# A Minibinder on the Helical Face of a TetR/AcrR-Family Regulator

The surface considered here set a mixed chemical problem. A greasy patch lay beside charged residues of both signs, so a binder had to fill the first with well-fitting nonpolar side chains while matching charges around it. The target was a TetR/AcrR-family transcriptional regulator from the Terrabacteria group, a family of proteins that typically bind DNA. The binder was an 82-residue minibinder.

Target sequence: MARRTTSRTKSTTKTRRDDILEAGIRLFARVPFSELTIAAVAREANCGHSLVYHYFTNINRLYDECVNHVVARYKPFIEHFKSLTIPAELALAGSIALIVEMLKREKLAPYCLSLLLYTYKQAPRNKAILTVREDWSKLFLNFISEGQKNERIISTLSANEILNVLKSILRGLISDQIVSGPSPANILTASEIYLPIMQGIN

Starting binder sequence: MTDEEADERKRELLEELEEALEELSEVLGRPAPGGPETLAEVRELVEESDAPASEVLDEAEDQVDAVRAFGRGIREYKESRE

Folding the sequences together gives this model.
Amino acid sequence: MARRTTSRTKSTTKTRRDDILEAGIRLFARVPFSELTIAAVAREANCGHSLVYHYFTNINRLYDECVNHVVARYKPFIEHFKSLTIPAELALAGSIALIVEMLKREKLAPYCLSLLLYTYKQAPRNKAILTVREDWSKLFLNFISEGQKNERIISTLSANEILNVLKSILRGLISDQIVSGPSPANILTASEIYLPIMQGIN
Amino acid sequence: MTDEEADERKRELLEELEEALEELSEVLGRPAPGGPETLAEVRELVEESDAPASEVLDEAEDQVDAVRAFGRGIREYKESRE
């Protein structure tokens, strides 16, 4: 149910600028910010240093645009899920399944989600991604607490503890895909992630 | 891909999206929230976008896949409760 509207963009063709932006996203998700240079991005994009500089003035500007791209990709999901009127445990199960599917199908998804879920101490501050991270956490926290109230999610841990466990699992899956490359044999399905915190009505 | 092949695939993806939204509605036991809006947005994308056909088709397919993944997660959860 995520929305990415092309009716609001002027781009009609994937450009060399887009290629460089995607390379930046991959690089910023993997290395300390102190190693990030226009030259490093150029190597990741397999292009000349001057071409990167042509599209992006400096590394901080490039980083901001990479982060803004990630925000634009995932903010519509968050806004949509805030408006859902379905039982919270169903929204949680569906949301986790969507995340796992994106990790399987989109080559850039592990890197985008890595930037979304991690706060790097040395990276430049970007208010837009900090807001999205907070909104995402509040959304999932609300799903968990509502599920606990409805006795569909376990109450042996607090909602915050459960959220932290889910985040840790997702970070592990993301990190494994970045480190090992595409894995056709992921041992965790979406249900293996969320079922341990669900409970029946007995 | 020819213009005719792209147009046919666009129609197929709209049908697939309608099917995916119906499947989600079935598993929810109610009309999928935002279903008509999602369908309208993708229809506008495939019929009115000036982006290259390959990018339009990729984006429309992503929408179908997202709806199906969300619904599959709910279905699997409900089946685990039965």

Every structure and every outcome below was computed from modelled interfaces, not measured, and whether any of these designs really binds is unknown.

In the starting model, the binder's third helix did most of the work. Its Phe70 sat among the target's Phe81, Leu84, Ile86, Gly94 and Ser95, while its Ile74, Tyr77 and Lys78 lay against target Leu90. Binder Asp65 and Arg72 formed salt bridges with target Arg105 and Glu101. Binder Leu28 and Pro33, nearer the first helix, touched target Ile86. Each round tested one or two swaps on the parent, the best design so far.

**Round 1.** The swap was p.Ala66Gly, on the third helix. With it made, binding to the target was predicted to be much poorer, and the parent stayed. Ala66 had made only slight contact with target Leu98, and the variant gave no trustworthy placement. Glycine's greater flexibility may have unsettled the helix, since so small a contact hardly explains so large a loss.

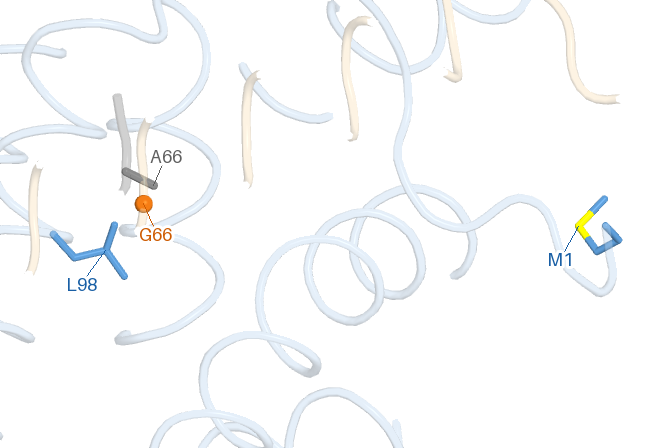
p.Ala66Gly, with the old side chain in gray, the new residue in orange, and target residues Met1 and Leu98 in blue. In every panel, a dashed line is a polar contact in that particular model; only those that persist from model to model count as bonds in the text.

**Round 2.** Two swaps came together: p.Pro52Ala, in a loop, and p.Lys78Glu, on the third helix. The pair made predicted binding much weaker, so the parent was kept. Pro52 had rested on target Thr12 and Lys78 on target Leu90; neither contact could be placed reliably afterwards. The reversed charge at 78 may have hurt, but the two effects cannot be separated.

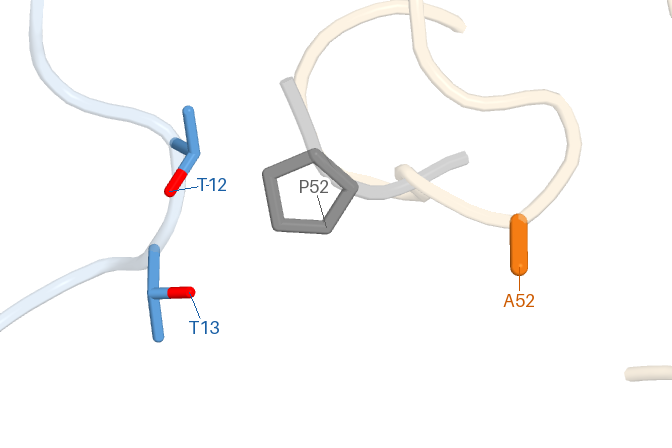
p.Pro52Ala laid onto the earlier design's pose, with target Thr12 and Thr13.

**Round 3.** The swaps were p.Glu55Asn and p.Gly73Ile, both on the third helix. Predicted binding strength for the double variant seemed far lower than for the parent, which remained in place. Glu55 had only grazed target Lys14, whereas the backbone of Gly73 had hydrogen-bonded to target Tyr194. No dependable pose emerged. Isoleucine's bulk may have been hard to fit at so close a contact, though the pairing leaves this open.

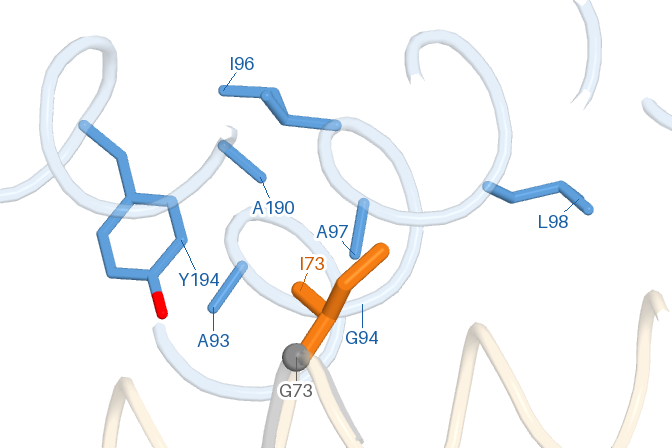
p.Gly73Ile laid onto the earlier design's pose, with target Ala93, Gly94, Ile96, Ala97, Leu98, Ala190 and Tyr194.

**Round 4.** The swaps were p.Gly34Val, in a loop, and p.Arg81Trp, near the end of the third helix. The variant was expected to bind the target much more weakly than the parent, which was retained. Gly34 had no steady contact. Arg81's side chain had hydrogen-bonded to the backbone of target Gln199 and lain against Gly200, despite the nearby like charge of Arg152. Tryptophan could not keep arginine's charge, a possible part of the loss, but the model gave no reliable new interface.

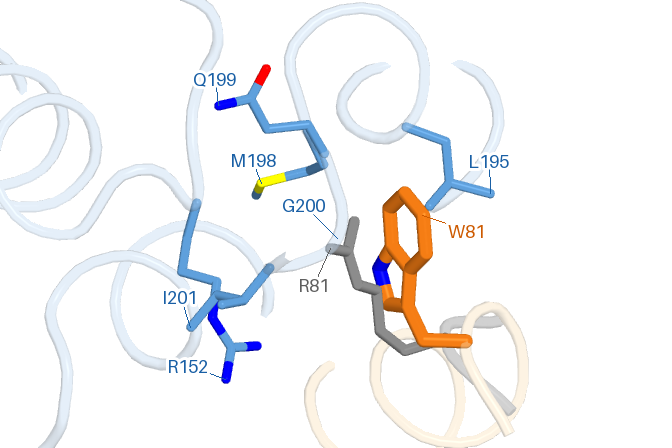
p.Arg81Trp, with target Arg152, Leu195, Met198, Gln199, Gly200 and Ile201.

**Round 5.** The swaps were p.Glu55Asp and p.Phe70Ile, both on the third helix. After them, the predicted affinity for the target was much lower, and the parent went forward unchanged. Phe70 had filled the greasy patch around target Phe81, Leu84 and Ile86; Glu55 had touched Lys14 only lightly. The variant's pose was unreliable. Isoleucine is nonpolar but lacks an aromatic ring, which may have mattered here.

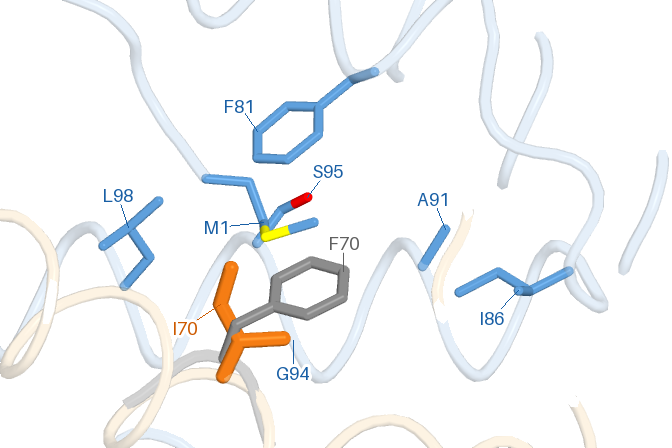
p.Phe70Ile laid onto the earlier design's pose, with target Met1, Phe81, Ile86, Ala91, Gly94, Ser95 and Leu98.

**Round 6.** The swaps were p.Leu21Lys, on the first helix, and p.Asp65Tyr, on the third. Together, when compared with the parent, they produced roughly equivalent predicted binding, and the parent was not replaced. Residue 21 had no steady contact before or after. Asp65 gave up its salt bridge with target Arg105, while Tyr65 hydrogen-bonded to Glu101 and lay against Glu101, Arg105 and Leu108. These gains may have offset the lost charge pairing, along with contacts lost at Pro33 and Arg81.

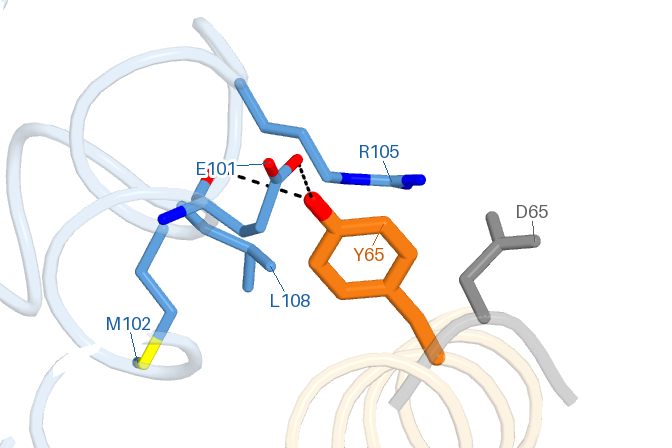
p.Asp65Tyr, with target Glu101, Met102, Arg105 and Leu108.

**Round 7.** The only swap was p.Phe70Leu, on the third helix. With it made, binding to the target was predicted to be much poorer, and the parent held its place. Phe70's contacts with target Phe81, Leu84, Ile86, Gly94 and Ser95 had no dependable counterpart in the variant. Leucine is greasy too, so the inference is that this pocket needed the aromatic ring, not just any nonpolar side chain.

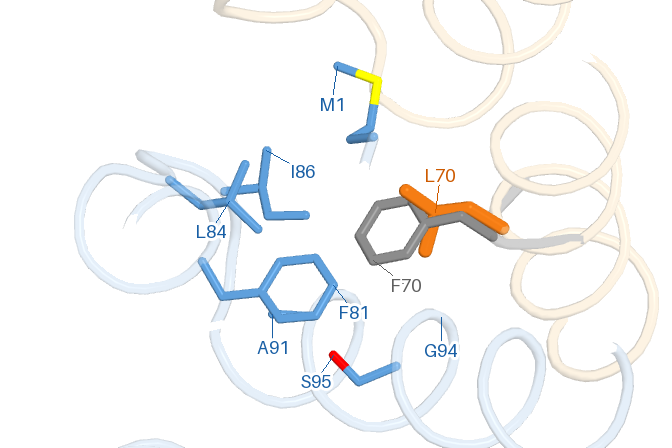
p.Phe70Leu laid onto the earlier design's pose, with target Met1, Phe81, Leu84, Ile86, Ala91, Gly94 and Ser95.

**Round 8.** The swaps were p.Pro33Tyr, in a loop, and p.Gln63Asp, on the third helix. They made predicted binding much weaker, and the parent was left as it was. Pro33 had lain against target Ile86, while Gln63 had no steady contact. Tyrosine's larger size may have fitted poorly in the loop, but no reliable pose was available to show it, and the aspartate may have contributed.

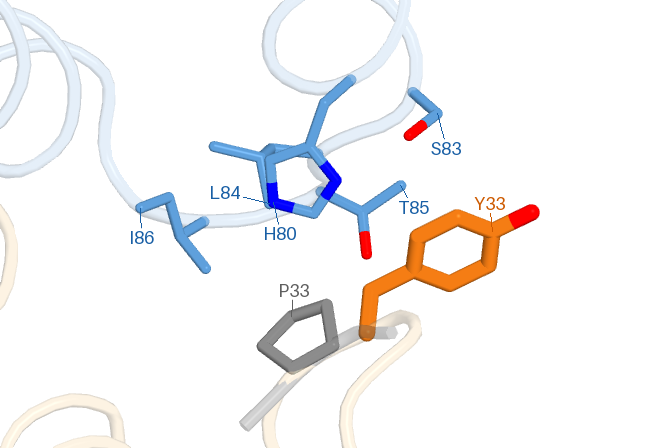
p.Pro33Tyr, with target His80, Ser83, Leu84, Thr85 and Ile86.

**Round 9.** The swaps were p.Gly29Glu, in a loop, and p.Asp62Met, on the third helix. Predicted binding strength for the double variant seemed higher than for the parent, so it became the new parent. Residue 29 had no steady contact either way. Asp62 had sat near the like charge of target Glu106; Met62 instead lay against Arg73 and Phe77, and binder Glu59 gained a salt bridge with Arg73. Relief of charge repulsion is a plausible reason, though the pair was never split.

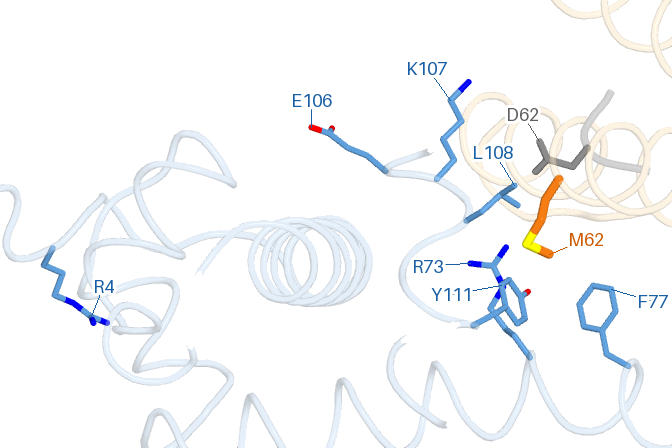
p.Asp62Met, with target Arg4, Arg73, Phe77, Glu106, Lys107, Leu108 and Tyr111.

**Round 10.** The only swap was p.Arg30Ile, in a loop. The variant was expected to bind the target more tightly than the parent, and it took over that role. Arg30's side chain had hydrogen-bonded to the backbone of target Thr85; Ile30 only skimmed Ile86. Elsewhere, binder Tyr77 and Ser80 gained contact with Ile201, and Ser80 a backbone hydrogen bond with Asn202. The local contacts do not explain the gain, and how the swap led to the distant ones is unclear.

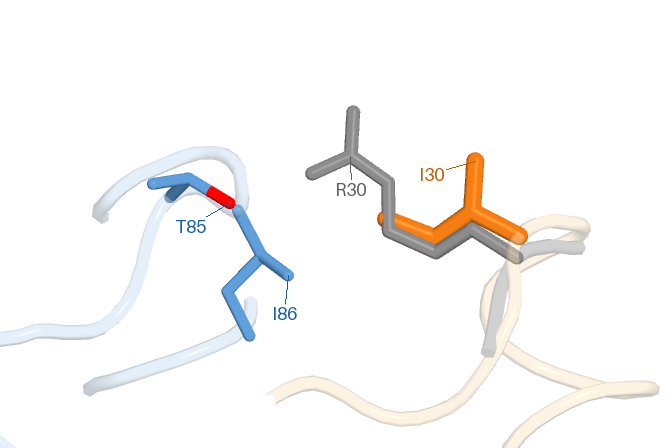
p.Arg30Ile, with target Thr85 and Ile86.

**Round 11.** The swaps were p.Met62Val and p.Phe70Gly, both on the third helix. After them, the predicted affinity for the target was much lower, and the parent was kept. Met62 had been touching target Arg73 and Met102, and Phe70 the patch of Phe81, Ile86, Gly94 and Ser95. The model placed neither replacement reliably. Glycine has no side chain to fill that patch, a likely contributor, though valine's share is unknown.

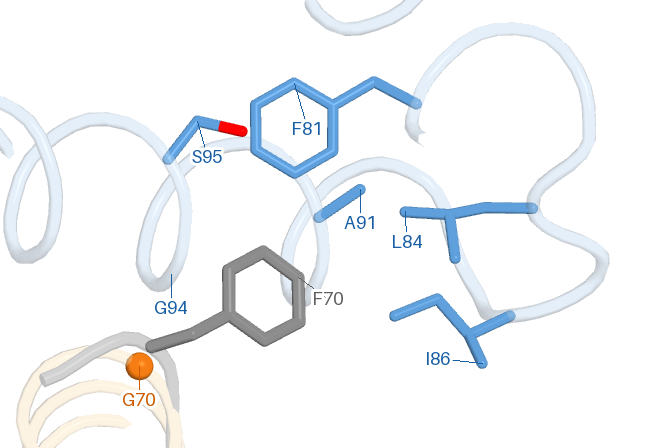
p.Phe70Gly laid onto the earlier design's pose, with target Phe81, Leu84, Ile86, Ala91, Gly94 and Ser95.

**Round 12.** The swaps were p.Phe70Leu and p.Glu76Asp, both on the third helix. Compared with the parent, they produced much looser predicted binding, and the parent stood. This time a pose was available, and it had shifted: Leu70 kept target Phe81 and Gly94 but lost Ile86 and Ser95. Residue 76 made only marginal contact throughout. Leucine's smaller, non-aromatic side chain probably filled the patch less fully.

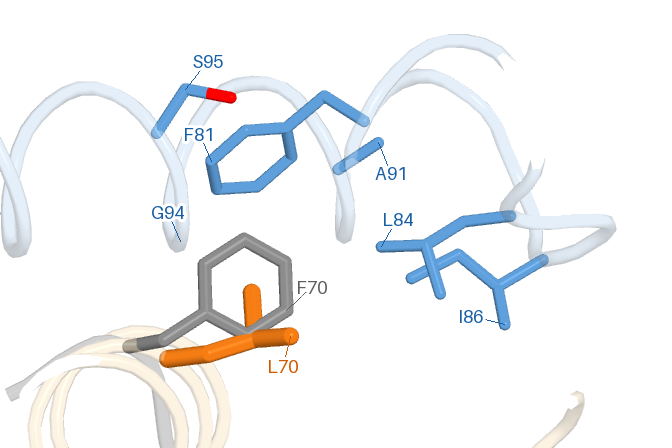
p.Phe70Leu, with target Phe81, Leu84, Ile86, Ala91, Gly94 and Ser95.

**Round 13.** The swaps were p.Ile74Lys and p.Arg81Tyr, both on the third helix. With them made, binding to the target was predicted to be much poorer, and the parent was unchanged. Ile74 had lain against target Leu90; Arg81 had hydrogen-bonded to the backbone of Gln199 through its side chain and to Asn202 through its own backbone. No trustworthy pose followed. A charged lysine suits a greasy neighbor poorly, but the loss cannot be assigned to either swap.

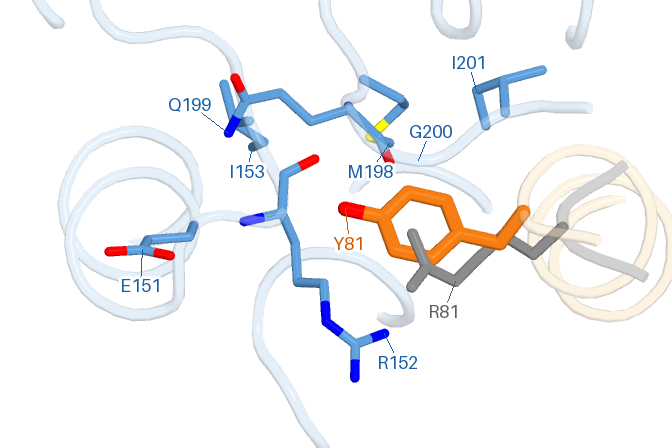
p.Arg81Tyr laid onto the earlier design's pose, with target Glu151, Arg152, Ile153, Met198, Gln199, Gly200 and Ile201.

**Round 14.** The swaps were p.Leu28Tyr, on the first helix, and p.Ala69Ser, on the third. They made predicted binding much weaker, and the parent continued. Yet Tyr28 still touched target Ile86, as Leu28 had, and Ser69 still touched Glu101, as Ala69 had. The contacts therefore do not explain the result.

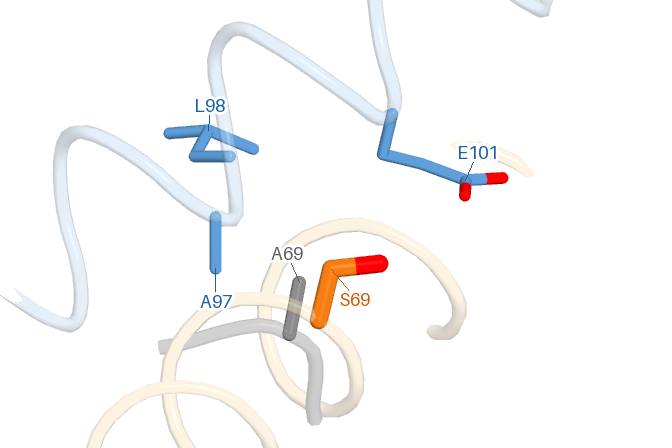
p.Ala69Ser, with target Ala97, Leu98 and Glu101.

**Round 15.** The swaps were p.Ile74Thr and p.Lys78Thr, both on the third helix. Predicted binding strength for the double variant seemed far lower than for the parent, which was retained. Thr74 still met target Leu90, but Thr78 scarcely reached it, and contacts by Ser80 with Leu195 and Arg81 with Gln199 disappeared. Threonine is smaller than either residue it replaced, so weaker coverage of Leu90 is a reasonable inference.

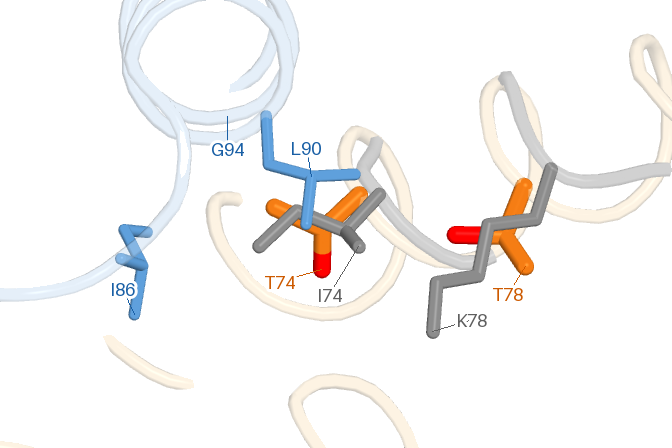
p.Ile74Thr and p.Lys78Thr, with target Ile86, Leu90 and Gly94.

The best design was the parent set in round 10, carrying p.Gly29Glu, p.Asp62Met and p.Arg30Ile. It was predicted to bind far better than the starting design.

Final binder sequence: MTDEEADERKRELLEELEEALEELSEVLEIPAPGGPETLAEVRELVEESDAPASEVLDEAEMQVDAVRAFGRGIREYKESRE

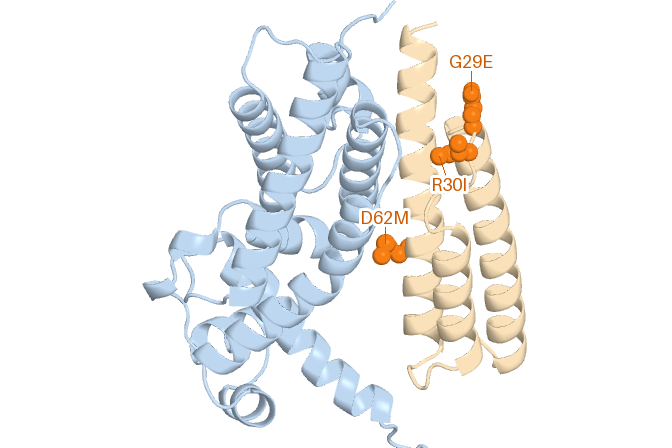
The whole final complex, with the target in pale blue, the binder in pale orange, and the side chains that differ from the start as orange spheres.

What this target wants, as far as the predictions show, is a third helix that covers its greasy patch closely. Position 70 carries the clearest lesson: they favor phenylalanine there, since leucine failed to match it even as a lone swap, and isoleucine and glycine fared no better in pairs. Position 66 favors alanine over glycine, also on the evidence of a lone swap. Isoleucine at 30 is favored over arginine, though its own contacts do not say why.

Other lessons are less certain because the swaps came in pairs. Near target Glu106, methionine at 62 looks preferable to aspartate. Around target Leu90, the predictions favor keeping isoleucine at 74 and lysine at 78, and avoiding lysine or threonine at the first and glutamate or threonine at the second. Glycine at 73 and arginine at 81 also appear worth keeping, as do leucine at 28, proline at 33 and 52, and alanine at 69. Position 65 seems more tolerant: aspartate can pair with target Arg105, while tyrosine can reach Glu101 instead. Above all, the predictions caution against trimming or replacing the aromatic ring at 70, and against placing an acidic side chain beside the target's own acids without a basic partner in reach.